# Nanobody variants against the YCII-related domain-containing protein from Flavobacteriales bacterium

Target, YCII-related domain-containing protein: MNEYILLIRAKGDPMAKLPKDKQRSHIEKTGAFIKSMHEEGVMTDAQPLKPQGAIVSKAEDKMVHIAIDTDREVIAGYYIIHAKTLDDAIKVAKSDPRFEEGNWKIEVRPVMQVEGINQ

Starting nanobody, numbered sequentially along the chain: DVQLQASGGGSVQAGGSLRLSCVASQNISGMFLMGWYRQVPGSQRERVALILKDGTLYAGSVEGRFTISRDNAKNSIYLQMNNLKPEDSAVYYCRAAGFSSYWGQGTQVTVSS

Backbone model:
């Protein structure tokens, strides 16, 4: 089994224009999906993220930061999953009920094993 | 509540095939996952195969030999087991999970060498 991060991407809040009952249904469906995958041992972590934040970098020998541009696509959450292959991880991502409403993307990335960091 | 009934177990010689069925009492099209699991007495229950809304996952020990499938019109999932080996002998259980999780009663599979 290999570890993958699933980065949930969205522009704005894809649910904001839907009626409140659909927004609640979205939370309930995605929560139940996460619970089911966690009980299976497929998913070991899942968190929603606020769109507000900062990007830290180094420019001209100084540490700097800028606010995340919330008018662009941002990471709205993540999952940590375990699968045998990238193709299996993609099947898990495609099974997310969040795709029933709103314009979401899920970036599927294998976690690299590096001695001295996570080994 | 959803009731699951597993069937299709039996005895077979190594190299043989069996097809397990699991029939749900209600519509299963809304389930996030359905699967087959197996257990040998004294061991933990092992996942064999999962069917997700968009794809299937298999244990390494059964890949290429077993196929999980679903028929939403019949509220059923199946496990086609080919090239059976003695180590496949176990009680097989089906599961369906959505907002709640449901388990079927087991069906015995016995593979003789």
């Amino acid at each position: 089994m290999n570890e993958y991060i699933l980065l949930i991407r969205a522009k704005g809040d894809p649910m904001a224009k839907l009626p409140k009952d659909k927004q609640r249904s979205h939370i309930e469906k995605t929560g139940a999906f996460i619970k089911s995958m966690h009980e299976e041992g497929v998913m070991t972590d899942a968190q929603p993220l606020k769109p507000q934040g900062a990007i830290v970098s180094k420019a001209e020998d100084k540490m700097v930061h800028i606010a995340i541009d919330t008018d662009r696509e941002v990471i709205a959450g993540y999952y940590i999953i375990h699968a045998k292959t990238l193709d299996d991880a993609i099947k898990v991502a495609k099974s997310d009920p969040r795709f029933e409403e709103g314009n979401w993307k899920i970036e599927v990335r294998p976690v690299m094993q590096v001695e001295g960091i996570n080994q | 509540d959803v009731q699951l009934q597993a069937s299709g177990g039996g005895s077979v010689q190594a190299g043989g095939s069996l097809r397990l069925s699991c029939v749900a009492s209600q519509n299963i099209s809304g389930m996030f996952l359905m699967g087959w699991y197996r257990q040998v007495p004294g061991s933990q229950r092992e996942r064999v195969a999962l069917i997700l809304k968009d794809g299937t996952l298999y244990a390494g020990s059964v890949e290429g030999r077993f196929t999980i499938s679903r028929d939403n019109a019949k509220n059923s999932i199946y496990l086609q087991m080919n090239n059976l080996k003695p180590e496949d002998s176990a009680v097989y259980y089906c599961r369906a999970a959505g907002f709640s999780s449901y388990w079927g009663q087991g069906t015995q599979v016995t593979v003789s060498s």

Everything below, structures and outcomes alike, is computed rather than measured: the comparisons come from a model's own scoring of each predicted interface, not from a binding experiment.

## F32N, F99W, S100D

This variant combines three replacements, F32N in CDR1 with F99W and S100D in CDR3, and it outperforms the starting design in silico. It becomes the template.

In the starting design, the binder's F32 packs against the target's K29, A32, F33 and P97, while F99 lies on E28, K29 and A32. After the change, N32 hydrogen-bonds to the backbone of the target's A32 and still touches F33. W99 now covers G31, A32 and K35, and its backbone hydrogen-bonds to K35. D100 has no lasting contact with the target, just like S100 before it, and G98 loses a backbone hydrogen bond to S36. The larger aromatic surface of W99 probably helps, but the three replacements arrive together, so none can claim the gain.

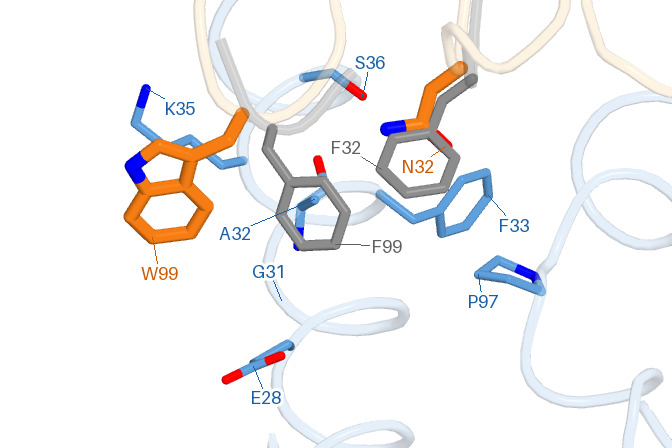
F32N and F99W on the binder, with the old side chains in gray, the new ones in orange and the target's E28, G31, A32, F33, K35, S36 and P97 in blue. These views use one predicted model apiece and draw its polar contacts as dashes; only those that persist from model to model count as bonds in the text.

## M31F, L57I

Here M31F in CDR1 joins L57I at the end of CDR2. Computed binding goes up again, and the variant becomes the new template.

The contacts do little to explain it. Position 31 has no stable contact with the target before or after. L57 packs on the target's D88 and K91, whereas I57 keeps only D88, and the nearby L52 gives up its contact with M37. On paper the interface shrinks slightly while the score improves, and nothing here separates the two replacements.

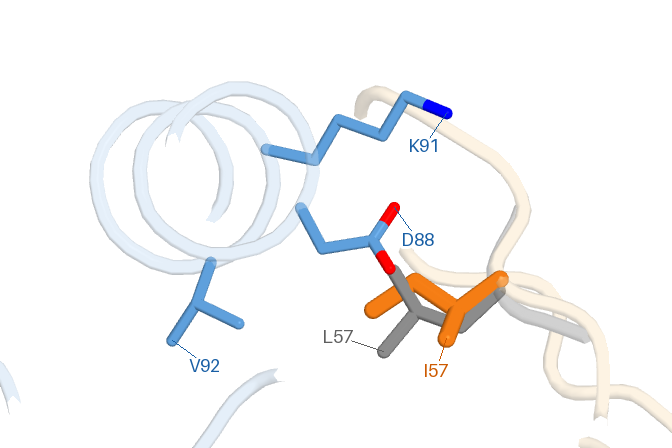
L57I on the binder, near the target's D88, K91 and V92.

## L33A, I57L, A97S

Three replacements go in together: L33A in CDR1, I57L in CDR2 and A97S in CDR3. The result is level with the template, which therefore stays as it is.

L33 sits on the target's S36, M37 and E40, and A33 keeps only E40. Meanwhile S97 packs on S36 and hydrogen-bonds to E40, its backbone also bonds to S36, and L57 regains K91. R47 loses its salt bridge with E40, while R95 picks up contacts with E39. One reading is that the small, polar S97 makes up for some of the greasy surface lost at position 33, though the bundle can't prove it.

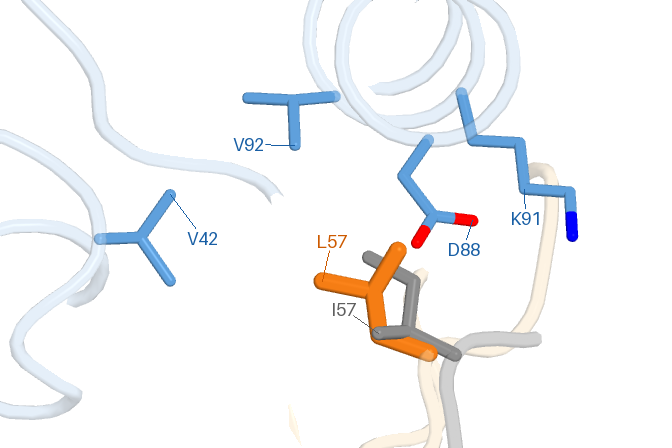
I57L on the binder, near the target's V42, D88, K91 and V92.

## I57K, W99Q

With I57K in CDR2 and W99Q in CDR3, the variant is far inferior by the score, and the template is kept.

In the template, I57 packs on the target's D88, while W99 covers G31, A32 and K35 and makes its backbone hydrogen bond to K35. The model can't place this variant reliably, so its new contacts can't be read. Both replacements trade a greasy side chain for a polar or charged one, which likely costs buried surface, but the blame can't be divided between them.

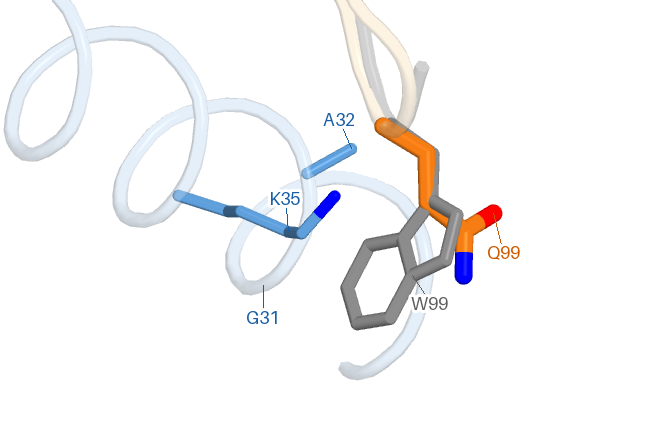
W99Q laid onto the earlier design's pose, near the target's G31, A32 and K35.

## N32V, L33N

These neighbouring CDR1 replacements, N32V and L33N, send computed binding down sharply. The template doesn't change.

V32 actually touches more of the target than N32 does, reaching A32 and S36 as well as F33. N33 gains a hydrogen bond to S36 and keeps M37, but loses the packing on E40 that L33 provides, and the binder's Y37 and R47 stop packing on E40 too. A polar side chain in place of leucine probably suits this patch poorly, although N32V may share the cost.

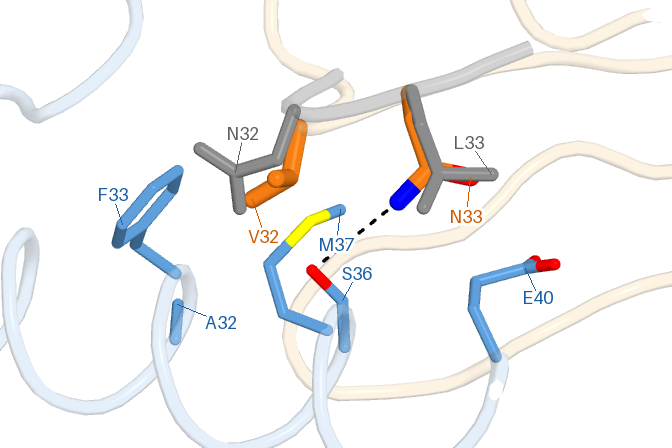
N32V and L33N on the binder, near the target's A32, F33, S36, M37 and E40.

## G55R, T56Y, Y58A

G55R, T56Y and Y58A rework a short stretch of CDR2, and the variant underperforms the template in silico by a wide margin. The template carries on.

R55 packs on the target's K91 and K94, which puts its positive charge close to that of K94. Y56 loses the backbone hydrogen bond that T56 makes to K91, and A58 loses the one Y58 makes to K84. D54 also drops its contacts with K94 and S95, and I57 lets go of D88. Like charges repelling at K94 may be part of the problem, alongside the other losses.

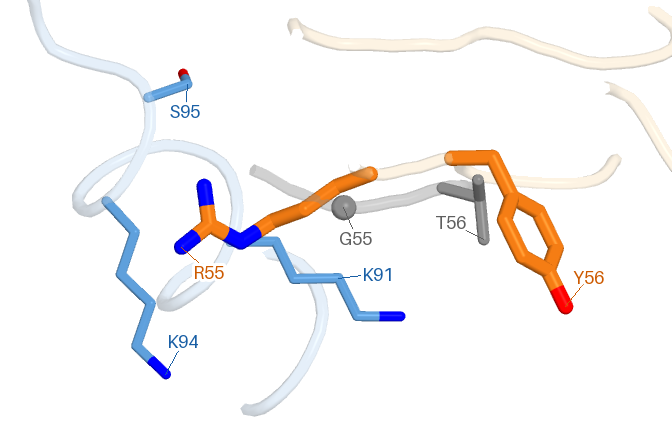
G55R and T56Y on the binder, near the target's K91, K94 and S95.

## L33A

L33A now appears alone, and it is far inferior to the template by the score. The template stands.

L33 packs on the target's S36, M37 and E40, and A33 only grazes the last two. Around it, Y37 and R47 stop packing on E40, and R47 loses its salt bridge there. New hydrogen bonds from N32 to S36 and from S101 to E39 don't make up the difference. The simplest inference is that alanine is too small to fill leucine's place. It also suggests that, in the earlier bundle that held level, I57L or A97S offset this loss.

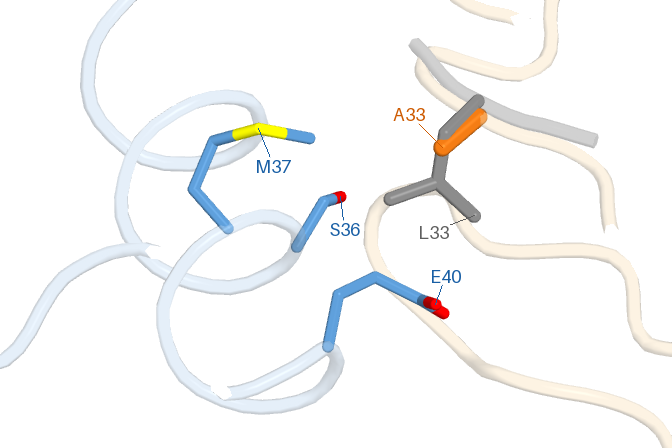
L33A on the binder, near the target's S36, M37 and E40.

## D54Q, I57N, W99Y

D54Q and I57N in CDR2 are combined with W99Y in CDR3. Computed binding falls a long way, and the template remains in place.

D54 packs on the target's K94 and makes a backbone hydrogen bond to S95, I57 rests on D88, and W99 covers G31, A32 and K35. The variant's own placement is too uncertain to interpret. Q54 gives up a negative charge beside a lysine, N57 gives up greasy surface, and Y99 is smaller than tryptophan; any of these could contribute.

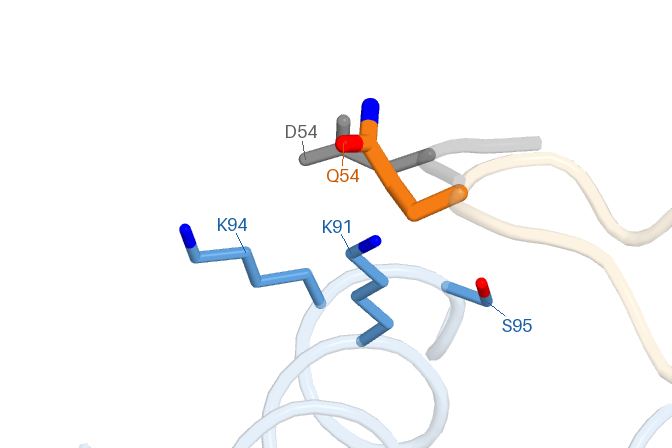
D54Q on the binder, near the target's K91, K94 and S95.

## L52N

L52N is a single CDR2 replacement, and it badly underperforms the template in silico. The template is unchanged.

L52 packs on the target's V92 and S95. The model gives no trustworthy placement for N52, so there are no new contacts to compare. Since nothing else changes, the drop belongs to this replacement, and the likely reason is that a polar asparagine is a poor partner for greasy V92.

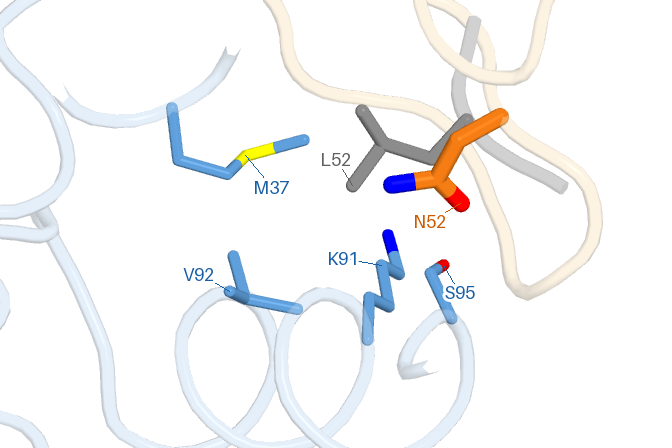
L52N laid onto the earlier design's pose, near the target's M37, K91, V92 and S95.

## I57T

I57T, also in CDR2, is again a single replacement. Its computed binding is far below the template's, so the template is retained.

The listed contacts don't explain this: T57 still packs on the target's D88, just as I57 does. Threonine is smaller and more polar than isoleucine, so a loss of greasy surface is a reasonable guess, but only a guess.

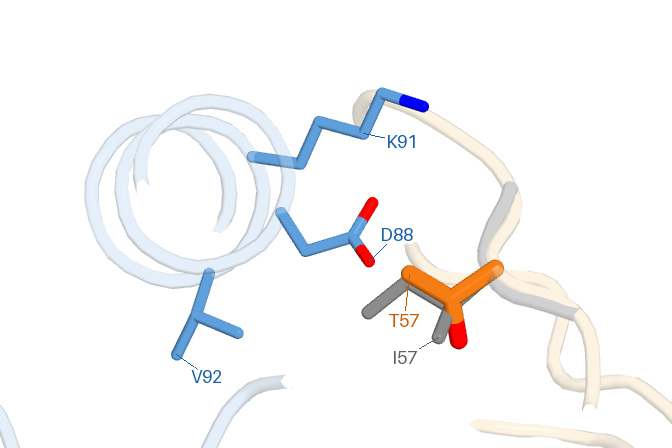
I57T on the binder, near the target's D88, K91 and V92.

## G55D

G55D places an acid in CDR2, and the variant is superior to the template by the score. It takes over as the template.

G55 scarcely reaches the target's K91. D55 packs on K91 and forms a salt bridge with K94, and the neighbouring I57 now touches K91 as well as D88. In exchange, D54 loses its packing on K94 and its backbone hydrogen bond to S95. Opposite charges offer a natural explanation, and because this replacement is alone, the predicted gain is its own.

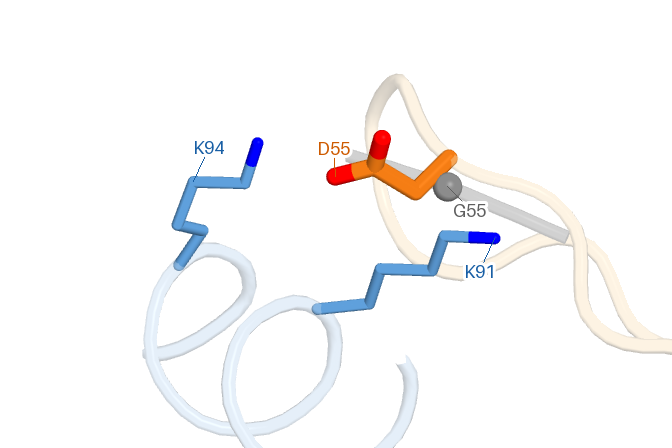
G55D on the binder, near the target's K91 and K94.

## L50R, G98S, W99M

L50R in CDR2 comes with G98S and W99M in CDR3, and this variant is far inferior in silico. The template is not replaced.

L50 packs on the target's E40, G98 lies close to A32 and S36, and W99 covers G31, A32 and K35. The new arrangement isn't predicted with enough confidence to describe. An arginine near E40 might look attractive on charge alone, but no benefit shows here. Methionine is greasy yet smaller than tryptophan and not aromatic, which may matter at position 99, though the three effects can't be separated.

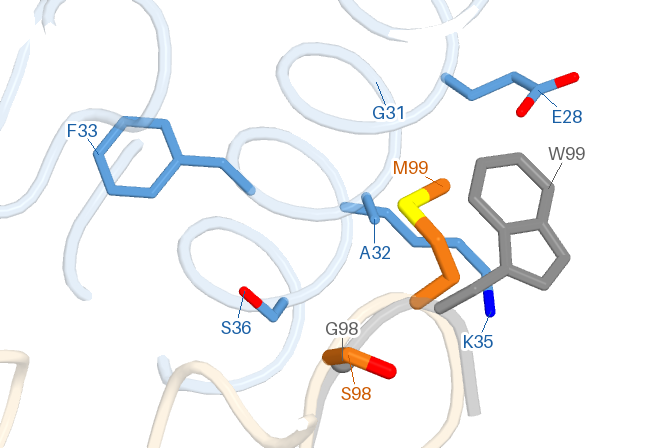
W99M and G98S laid onto the earlier design's pose, near the target's E28, G31, A32, F33, K35 and S36.

## G30S, A97T

G30S in CDR1 is paired with A97T in CDR3, and the pair underperforms the template in silico. The template holds.

Position 30 has no steady contact either way. T97 packs on the target's S36 and hydrogen-bonds to E40, a clear local gain over A97. Elsewhere, N32 stops packing on F33, L33 loses S36, and Y37 no longer packs on E40. The bulkier threonine may disturb its neighbours, gaining one contact at the expense of several.

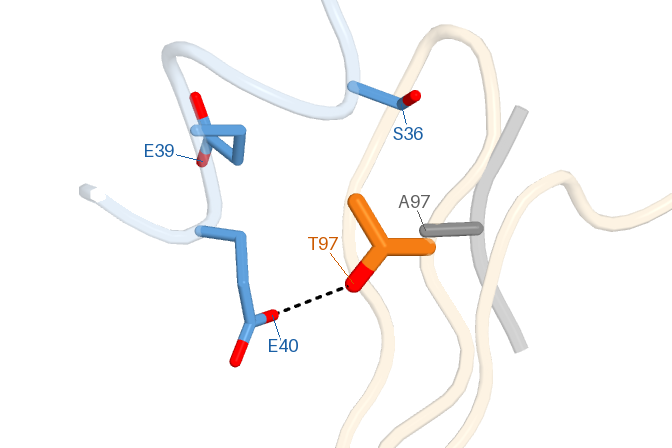
A97T on the binder, in the variant with G30S, near the target's S36, E39 and E40.

## S29T, A97T

A97T returns, this time with S29T in CDR1. Computed binding goes down steeply, and the template is kept.

Position 29 doesn't meet the target before or after. T97 makes the same contacts with S36 and E40, and L52 gains K91 and S95. Still, N32 lets go of F33, and both Y37 and R47 lose their packing on E40. That again fits a threonine too bulky for its surroundings.

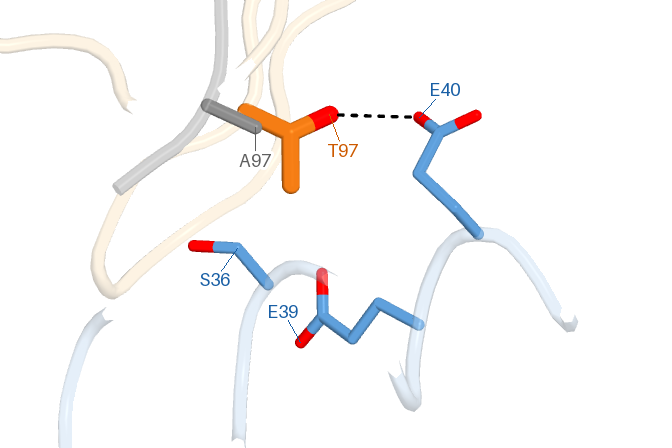
A97T on the binder, in the variant with S29T, near the target's S36, E39 and E40.

## D55W, A97N

D55W in CDR2 and A97N in CDR3 give a variant far inferior to the template by the score. The template stays.

W55 spreads over the target's M37, V42, K91 and V92, but the salt bridge from D55 to K94 is gone. N97 packs on S36 and hydrogen-bonds to E39. The whole binder shifts on the target, and N32, L33 and Y37 each lose a contact. Giving up a negative charge beside a lysine probably hurts, and extra aromatic surface doesn't rescue the score.

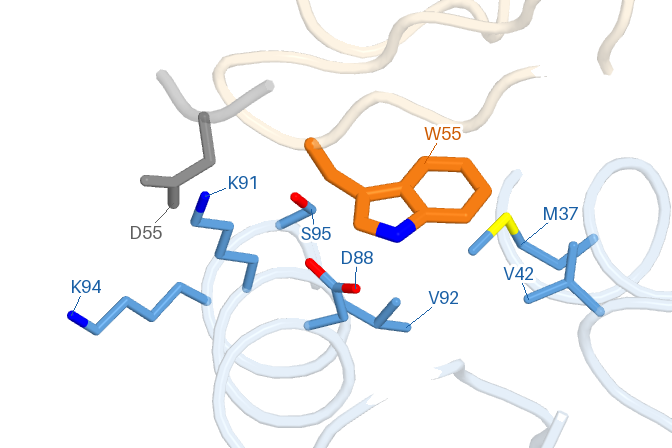
D55W on the binder, near the target's M37, V42, D88, K91, V92, K94 and S95.

## N32R, L33I, I57L

This variant carries N32R and L33I in CDR1 plus I57L in CDR2. It falls far short of the template in silico, which remains the reference.

The contacts look healthy. R32 forms a salt bridge with the target's E100 and packs on P97, though it leaves F33. I33 keeps S36, M37 and E40, and L57 keeps D88 and K91. Nothing listed accounts for so large a drop, and no single replacement can be blamed.

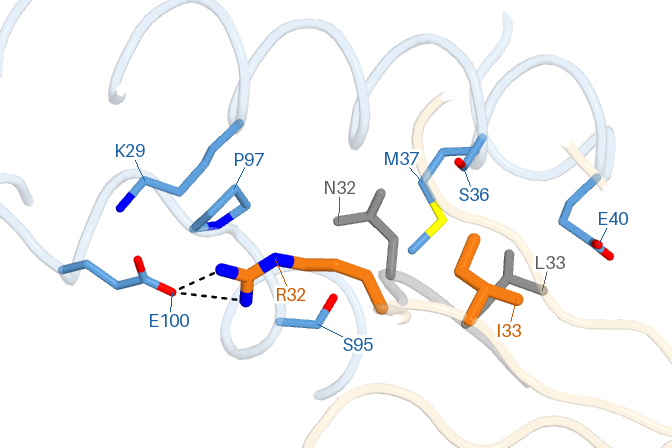
N32R and L33I on the binder, near the target's K29, S36, M37, E40, S95, P97 and E100.

## A97T

Tested alone, A97T sends computed binding down sharply. The template is unaltered.

T97 once more packs on the target's S36 and hydrogen-bonds to E40, and L52 gains K91 and S95. The losses are N32's packing on F33 and R47's packing on E40. This isolates the replacement: its added contacts don't pay for themselves, plausibly because of threonine's extra bulk.

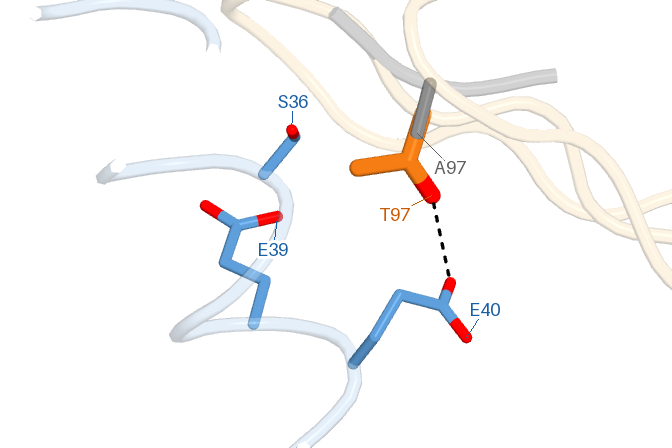
A97T as a single replacement on the binder, near the target's S36, E39 and E40.

## L33V, L50I, R95Y

L33V in CDR1, L50I in CDR2 and R95Y in CDR3 are made together, and the variant is far inferior by the score. The template is not displaced.

L33 packs on the target's S36, M37 and E40, L50 packs on E40, and R95 forms a salt bridge with E40. The model is too unsure of this variant's placement for its contacts to be read. Tyrosine can't replace arginine's positive charge opposite a glutamate, which is a likely cost, but the two smaller changes may contribute.

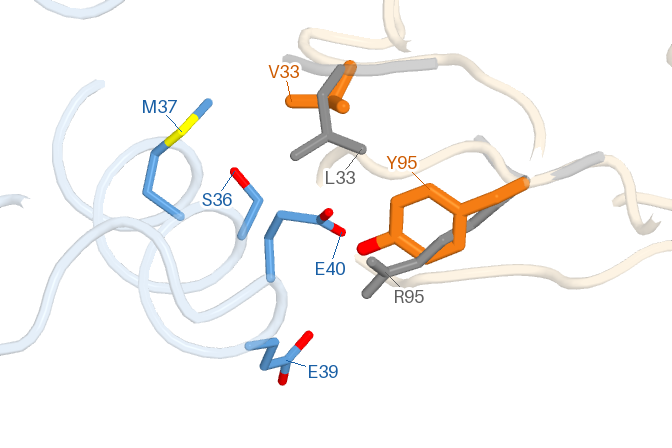
L33V and R95Y laid onto the earlier design's pose, near the target's S36, M37, E39 and E40.

## The final design

The best design overall is the G55D variant, which also carries F32N, F99W, S100D, M31F and L57I. Its predicted binding is far better than that of the starting nanobody.

Final nanobody: DVQLQASGGGSVQAGGSLRLSCVASQNISGFNLMGWYRQVPGSQRERVALILKDDTIYAGSVEGRFTISRDNAKNSIYLQMNNLKPEDSAVYYCRAAGWDSYWGQGTQVTVSS

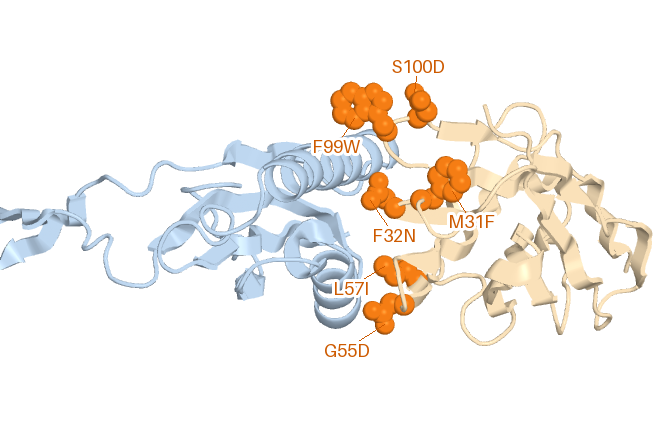
The whole final complex, with the target in pale blue, the binder in pale orange and the side chains that differ from the start as orange spheres.

## What this target wants from a binder

The predictions favor a greasy centre flanked by well-matched charges. Position 33 wants a leucine over the target's S36, M37 and E40: alanine alone is costly, and no other side chain tried there improves the score. Position 52 also wants leucine, against V92, since asparagine alone fails. Position 57 favors isoleucine beside D88 and K91. Threonine alone scores much worse, while leucine is less clear because it only ever changes in company.

Charge matters at the edges. The target's K91 and K94 favor an aspartate at position 55, the best-supported single gain here. Arginine and tryptophan at that position appear only in bundles that do badly. On the other side, the target's E40 is met by R47, R95 and Y37, and the predictions favor leaving that cluster alone, although R95 is only tested alongside other changes.

Position 99 seems to want tryptophan, over G31, A32 and K35. It arrives in a successful bundle, and glutamine, tyrosine and methionine all sit in failing ones, so the case is consistent but not isolated. Asparagine at position 32 rests on similar evidence.

What to avoid is polar side chains at 52 and 57, a shrunken side chain at 33, positive charge near K94, and threonine at 97. That last case carries the broadest lesson: a new hydrogen bond is not a gain in itself if neighbouring contacts loosen to make room for it.